# Shaping a minibinder against archaeal ribosomal protein S8

The target is archaeal S8, an RNA-binding protein of the small (30S) ribosomal subunit.

Target sequence: MLHDPLADAISAVRNAEKAGKRECTIGKNSKMIREVLARMQETGYIEKFEVADTARGGKIKVLLSGKINDCKVIVPRYFVKKDEYEQWEKQFLPASGVGILLVSTSKGLASHRDVRGKLGGALVAYVY

The starting minibinder has 63 residues: DEILEFLMQILGGAKWLIENEKESGSFDEEQIMKLARKAMREFIKENNAPESEIKKAMEEFAQ

In silico complex, binder last:
Amino acid sequence: MLHDPLADAISAVRNAEKAGKRECTIGKNSKMIREVLARMQETGYIEKFEVADTARGGKIKVLLSGKINDCKVIVPRYFVKKDEYEQWEKQFLPASGVGILLVSTSKGLASHRDVRGKLGGALVAYVY
Amino acid sequence: DEILEFLMQILGGAKWLIENEKESGSFDEEQIMKLARKAMREFIKENNAPESEIKKAMEEFAQ
Repeated sequence: MLHDPLADAISAVRNAEKAGKRECTIGKNSKMIREVLARMQETGYIEKFEVADTARGGKIKVLLSGKINDCKVIVPRYFVKKDEYEQWEKQFLPASGVGILLVSTSKGLASHRDVRGKLGGALVAYVY
Repeated sequence: DEILEFLMQILGGAKWLIENEKESGSFDEEQIMKLARKAMREFIKENNAPESEIKKAMEEFAQ
């Protein structure tokens, strides 16, 4: 069975947070993983991430903020209208205004907070 | 046209996923497009729009 590298990366982040660690290393450096981490950094769920060992394709070191209670990929990638994010918030996030849904849009990966009422797309992950 | 707009958004979101998941090595373009087509059909049914809107969106997106 093929592994989902994004799912593996998000699980590593979640597991490290749950263990109280200050950092974790993701063994796969892909644009998809970097885009997800960038959105998590922008919203304050991680402090930062850095690509290391670029000579061998790279690894990603993630500096944790301790603010993640849960994060997971959304399977399947449900499609959502620009004005219908609420039902998905209720399904995946614990309360109104808490957490983010990461959405693949025609303009890239975005937090649902930035695209509600503007763009729909495919749900990729949640973080809270 | 809000119908065509959202259909194009579905296709754009699917394209972004395909392009970015392809690099990661867990790529399944066929499954992503299957989900996108399902979402488009569900949307037009919900809005009482003709199936031809999907074909129009697919043609416009391919350009």

The site on the target combines helical residues (Lys31, Met32, Glu35), strand residues (Ser104, Leu109, Ala122) and loops, including Arg77 to Lys82 and Lys118 to Gly121. The binder meets it with two helices and their connecting loop. Each round alters the parent, meaning the best design so far. All structures and binding outcomes here are computed, not measured.

## Round 1

With isoleucine in place of Gln9, the predicted interaction loses strength against the parent. In the binder's first helix, Gln9 rests against target Leu119 and hydrogen bonds to the backbone of target Gly120. Isoleucine's side chain cannot form such a bond, which may explain the loss, though the variant cannot be placed reliably on the target.

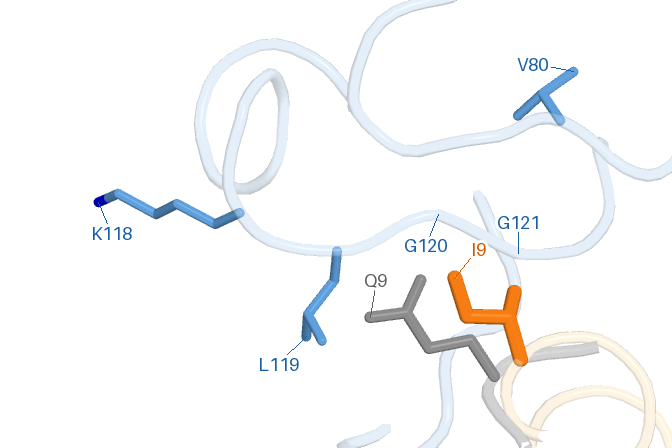
Isoleucine (orange) in place of Gln9 (gray), with target residues including Leu119 and Gly120 in blue. In every panel, a dashed line is a polar contact in that particular model; the discussion ignores those that don't recur across predictions.

## Round 2

With leucine in place of Phe43, affinity is estimated to be lower than the parent's. Phe43, in the binder's second helix, lies against target Lys81. A flat ring may cover the hydrocarbon part of lysine better than leucine does, but there is no dependable model of the new complex to check.

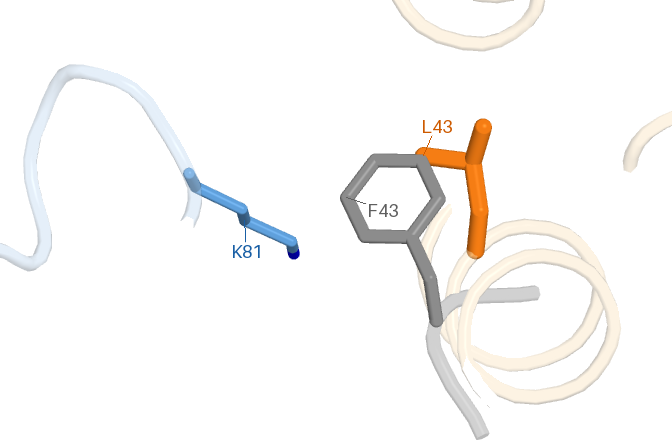
Leucine in place of Phe43, beside target Lys81.

## Round 3

The binder takes phenylalanine in place of Glu23, with no net effect on predicted binding. In the binder's loop, Glu23 contacts target Ser30 and hydrogen bonds to the backbone of target Lys31, whereas phenylalanine only grazes target Lys28. Binder Asn20 gains a hydrogen bond to that same Lys31, perhaps compensating. The parent stays.

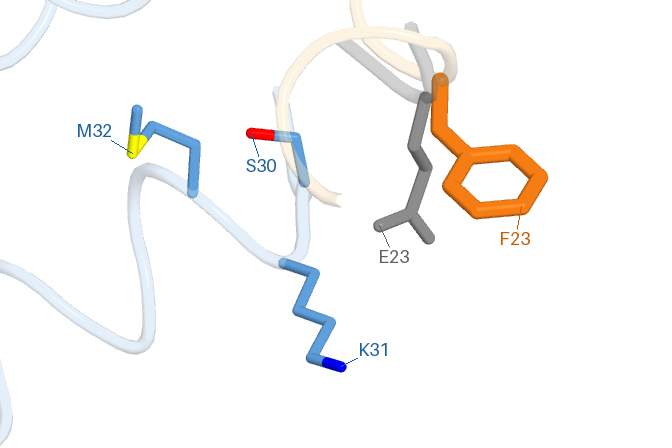
Phenylalanine in place of Glu23, with target Ser30, Lys31 and Met32.

## Round 4

The variant with aspartate in place of Leu17 is predicted to bind less tightly than the parent. Leu17, in the binder's first helix, sits against target Arg77 and Ser104. Although aspartate could in principle pair with arginine, no convincing bound arrangement emerges. Losing nonpolar bulk and partly burying a charge are plausible costs.

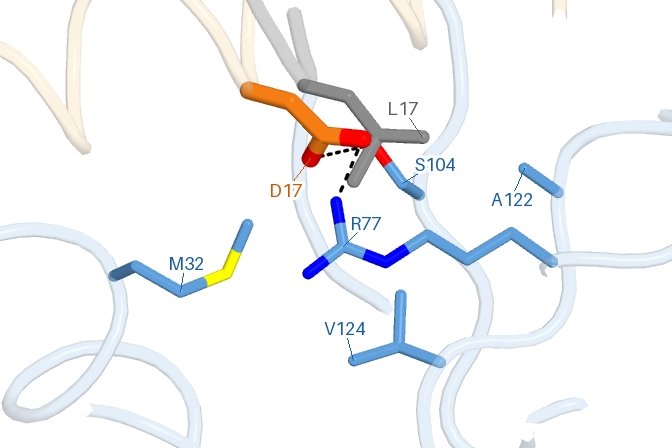
Aspartate in place of Leu17, with target Arg77, Ser104 and Val124.

## Round 5

With tyrosine in place of Phe6, the modelled interaction gains greatly in strength over the parent. This first-helix ring still lies against target Val80 and Lys81, and now also hydrogen bonds to the Val80 backbone. The added hydroxyl probably satisfies an exposed backbone group without sacrificing aromatic packing. This variant becomes the parent.

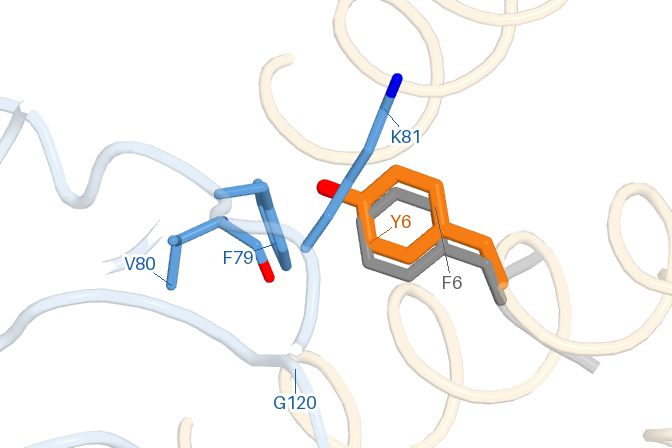
Tyrosine in place of Phe6, with target Phe79, Val80 and Lys81.

## Round 6

With isoleucine in place of Gln9 and threonine in place of Leu17, estimated affinity is far lower than the parent's. The old residues contact target Leu119 and Gly120, and target Arg77 and Ser104, respectively; the new complex is too uncertain to read. Isoleucine is already unfavorable alone in round 1, so the smaller, polar threonine's share is unknown.

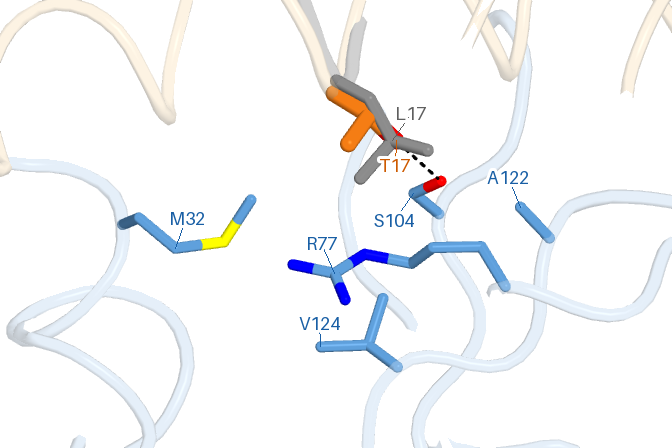
Threonine in place of Leu17, with target Met32, Arg77 and Ser104.

## Round 7

The binder takes leucine in place of Ser26 and alanine in place of Leu35, and predicted binding is impaired. In the current parent, loop residue Ser26 hydrogen bonds to target Asp4, which leucine merely rests against. In the second helix, Leu35 contacts target Pro76, while the shorter alanine only brushes target Phe79. Either loss could matter.

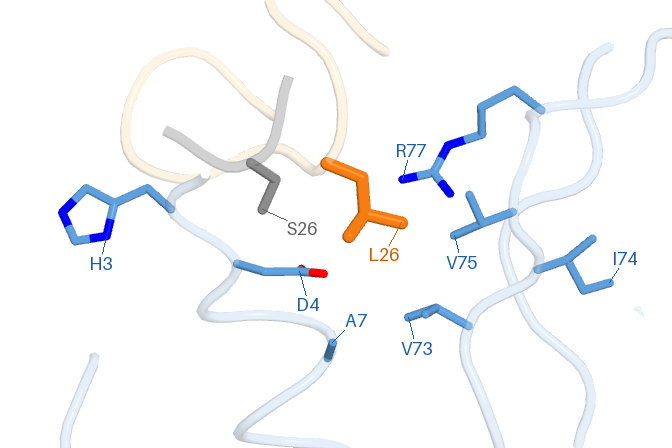
Leucine in place of Ser26, with target His3, Asp4 and Arg77.

## Round 8

The variant with histidine in place of Trp16 and aspartate in place of Phe27 is expected to bind far less tightly than the parent. From the first helix, Trp16 spans target Met32, Glu35, Ser104, Gly108 and Leu109. Histidine hydrogen bonds to Glu35 and Ser104 but no longer covers Met32, which also loses its contact with binder Glu21.

In the binder's loop, aspartate gives up Phe27's packing against target Arg77. The new hydrogen bonds apparently cannot repay the combined loss of packing.

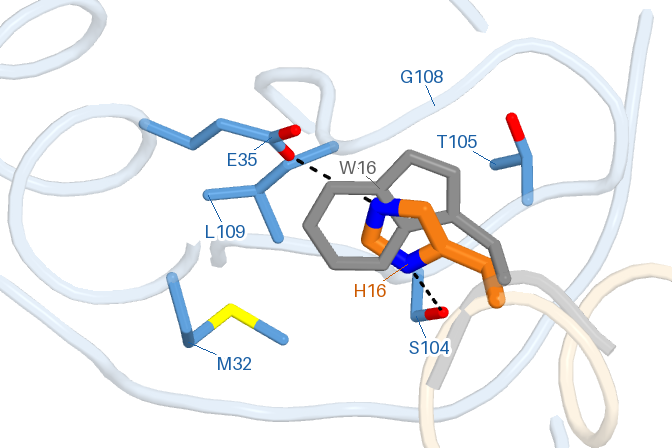
Histidine in place of Trp16, with target Met32, Glu35, Ser104 and Leu109.

## Round 9

With glutamate in place of Phe27, the computed interaction keeps about the strength of the parent, which is retained. The ring's contact with target Arg77 disappears, and glutamate finds no lasting partner. That contact therefore seems dispensable. This points to histidine as the main cost in round 8, although glutamate is an imperfect stand-in for aspartate.

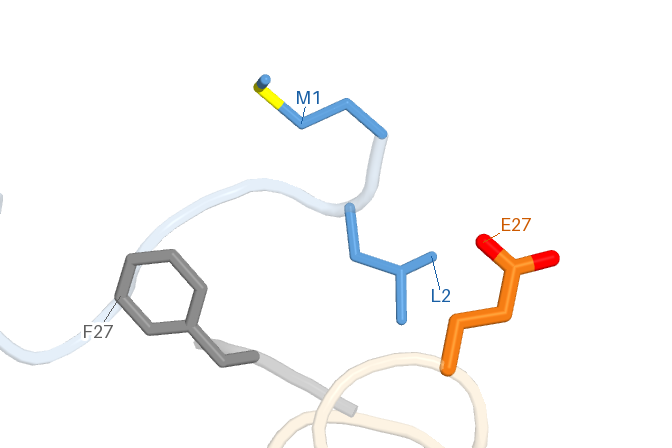
Glutamate in place of Phe27, with target Met1 and Leu2 and the old binder overlaid on the new pose.

## Round 10

With glutamate in place of Gly12 and phenylalanine in place of Trp16, affinity is estimated to fall far below the parent's. Binder Gly12 skims target Thr105 and Ser106, so a long side chain might crowd them. Phenylalanine offers less surface than tryptophan to the patch around target Met32 and Leu109. The variant has no trustworthy placement, and neither explanation is isolated.

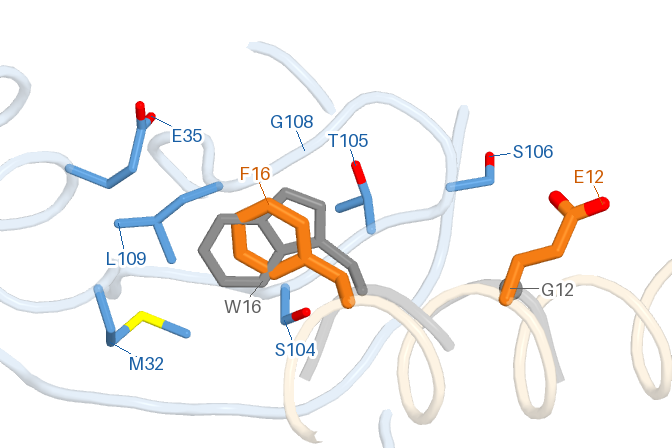
Phenylalanine in place of Trp16 and glutamate in place of Gly12, with target Met32, Thr105, Ser106 and Leu109.

## Round 11

The binder takes leucine in place of Gly13 and arginine in place of Ala14, and modelled binding is severely impaired. Binder Gly13 hydrogen bonds through its backbone to target Ser104, while Ala14 lightly touches target Phe79. Two large side chains may keep the first helix from approaching so closely, though the resulting complex is too uncertain to show this.

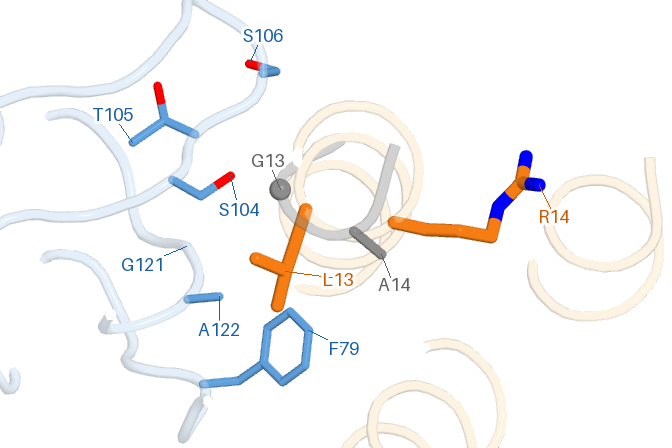
Leucine in place of Gly13 and arginine in place of Ala14, overlaid on the earlier design's pose near target Phe79 and Ser104.

## Round 12

The variant with aspartate in place of both Gln9 and Glu23 is predicted to bind more tightly than the parent. Binder Asp9 keeps the contact with target Leu119 and the hydrogen bond to the target's Gly120 backbone, and adds packing against that glycine. Glu23 has no steady partner in this parent, while Asp23 grazes target Lys28, Ser30 and Lys31.

Elsewhere, binder Tyr6 gains a hydrogen bond to the backbone of target Phe79, and binder Ser24 loses its backbone hydrogen bond to target Lys28. Neither change can be credited alone, and both pass into the new parent.

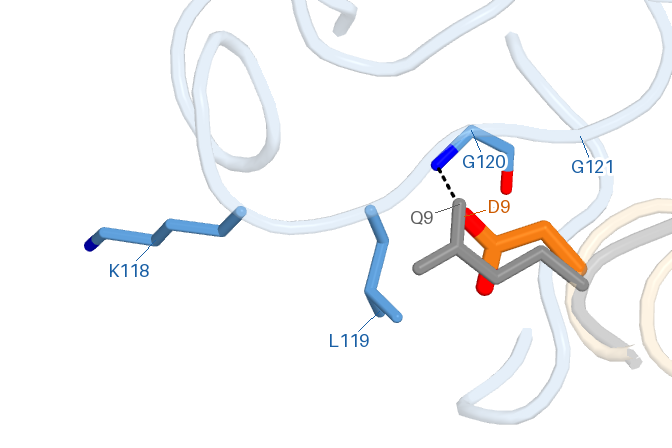
Aspartate in place of Gln9, with target Lys118, Leu119 and Gly120.

## Round 13

With phenylalanine in place of Ala14, the predicted interaction loses much strength against the parent. Alanine scarcely reaches target Phe79, whereas the new ring presses against it and target Ala122. However, binder Tyr6 loses its hydrogen bond to target Phe79 and its packing against target Val80, and binder Ala36 loses its Phe79 contact. The ring seems to wedge in at its neighbors' expense.

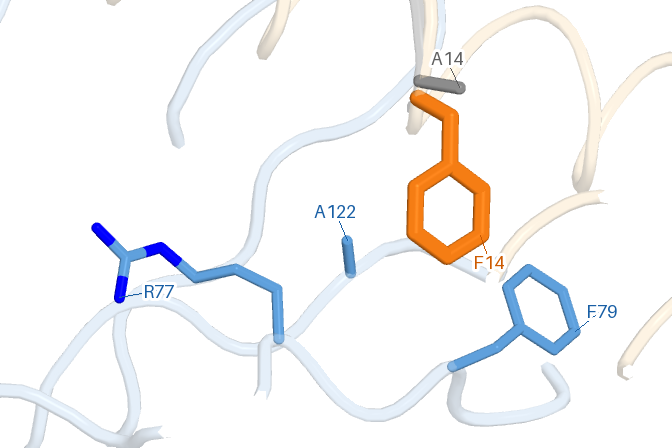
Phenylalanine in place of Ala14, with target Arg77, Phe79 and Ala122.

## Round 14

With tryptophan in place of Tyr6 and histidine in place of Gly12, estimated affinity is much lower than the parent's. Tryptophan covers target Phe79, Val80 and Lys81 but makes neither of tyrosine's hydrogen bonds to the target backbone. Histidine leans on target Ser106, which glycine only skims.

In the binder's loop, Ser24 regains its bond to target Lys28, while Ser26 and Phe27 let go of target Asp4 and Arg77. The missing hydroxyl is a plausible cause, given round 5, but histidine may contribute.

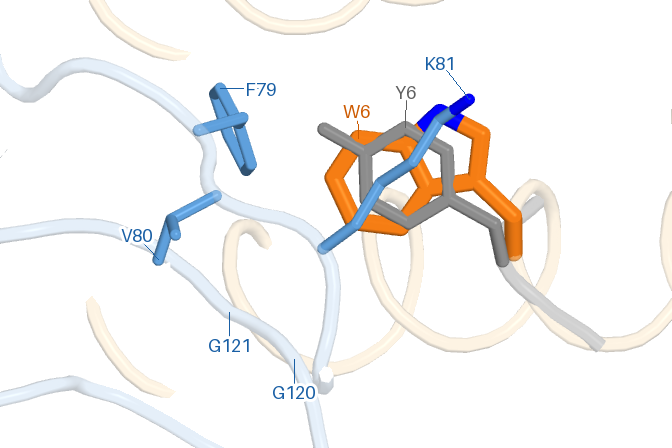
Tryptophan in place of Tyr6, with target Phe79, Val80 and Lys81.

## Round 15

The binder takes asparagine in place of Asp9, and a large loss of predicted binding follows. Asparagine keeps the hydrogen bond and packing with target Gly120, losing only the contact with target Leu119. That hardly explains so large a drop. Since the side chains are similar in size, aspartate's negative charge may be what matters.

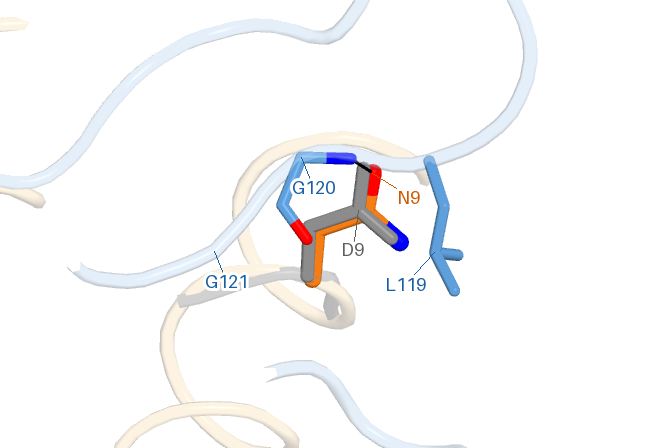
Asparagine in place of Asp9, with target Leu119, Gly120 and Gly121.

## Round 16

The variant with serine in place of Tyr6 and phenylalanine in place of Leu17 is expected to bind much less tightly than the parent. No reliable complex emerges. Serine has a hydroxyl but lacks the ring that carries tyrosine's to the backbone of target Phe79 and Val80. Phenylalanine may fit poorly where leucine meets target Arg77 and Ser104. Either change could be responsible.

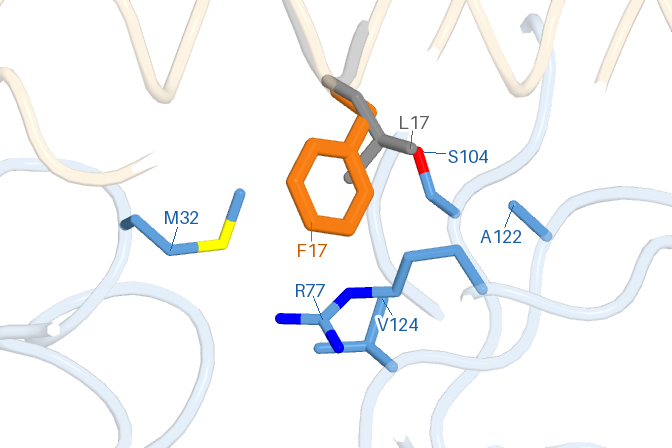
Phenylalanine in place of Leu17, with target Arg77, Ser104 and Ala122.

## Round 17

With alanine in place of Gly13, the computed interaction gains strength over the parent. The backbone hydrogen bond to target Ser104 persists, and alanine now nestles against target Phe79, Ser104 and Gly121. Its methyl group probably fills a small gap, and alanine also favors a helix more than glycine does. The gain comes although binder Ser26 and Phe27 lose their contacts with target Asp4 and Arg77. This variant becomes the parent.

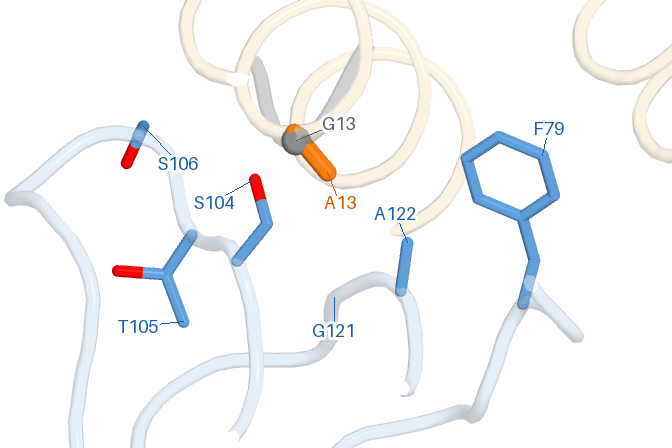
Alanine in place of Gly13, with target Phe79, Ser104 and Gly121.

## Round 18

With glycine in place of Ala36, affinity is estimated to be far below the parent's. From the second helix, Ala36 rests on target Phe79, which glycine hardly reaches. Binder Leu35 picks up target Pro76, but binder Asp23 loses its hold on target Ser30 and Lys31. Removing the methyl likely costs both packing and helix stability.

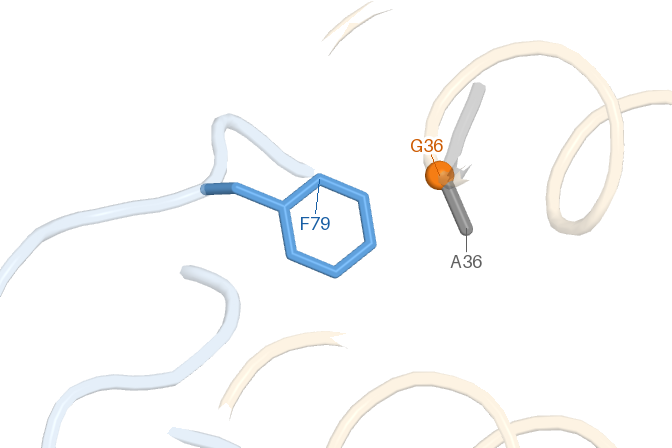
Glycine in place of Ala36, beside target Phe79.

## Round 19

The binder takes histidine in place of Asp9 and alanine in place of Asn20, and predicted binding suffers greatly. Histidine leaves target Gly120 to hydrogen bond with target Ser106 and lie against target Leu119. Alanine preserves Asn20's contact with target Lys31 and its backbone bond to target Met32, adding packing on the latter.

Binder Ala13, Ser24 and Leu35 gain contacts, but binder Tyr6 loses its hydrogen bonds and binder Glu5 its salt bridge to target Lys82. These losses and round 15 suggest that removing Asp9 is the larger cost, without proving it.

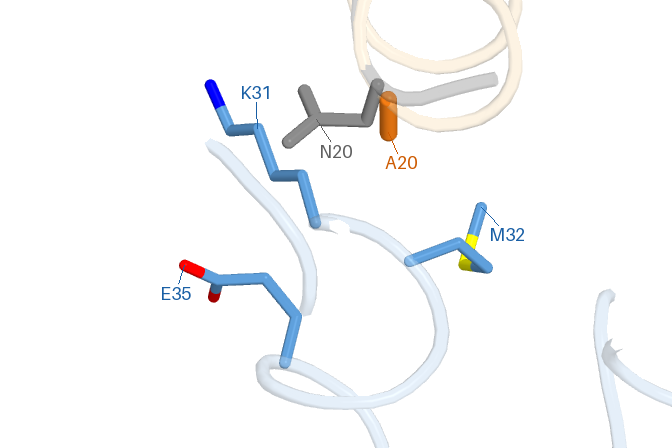
Alanine in place of Asn20, with target Lys31, Met32 and Glu35.

## The resulting design

The best design overall comes from round 17. It carries tyrosine in place of Phe6, aspartate in place of Gln9 and Glu23, and alanine in place of Gly13, and is predicted to bind far more tightly than the starting design.

Final sequence: DEILEYLMDILGAAKWLIENEKDSGSFDEEQIMKLARKAMREFIKENNAPESEIKKAMEEFAQ

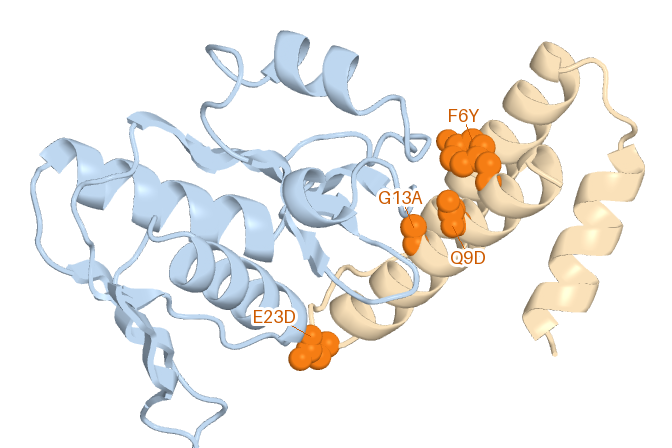
The final complex, with the target pale blue, the binder pale orange and side chains that differ from the start as orange spheres.

## What this target wants from a binder

The predictions favor an interface carried mainly by the binder's first helix. Position 6 does best with tyrosine, which combines ring packing with hydrogen bonds to the backbone of target Phe79 and Val80. Position 9 favors aspartate beside target Gly120, and position 13 a methyl group against target Phe79 and Ser104. Broad aromatic Trp16 and nonpolar Leu17 are worth keeping, though the evidence for Trp16 comes only from paired changes.

In the second helix, the predictions favor keeping Ala36 against target Phe79 and the Phe43 ring against target Lys81. Binder loop positions 23 and 27 appear more tolerant.

The changes to avoid, by these predictions, are bulk at binder position 14, asparagine or isoleucine at 9, aspartate at 17 and glycine at 36. Large side chains at 12 and 13 are also suspect, though tried only in pairs. Added contacts offer little when they displace the packing and backbone hydrogen bonds around target Phe79.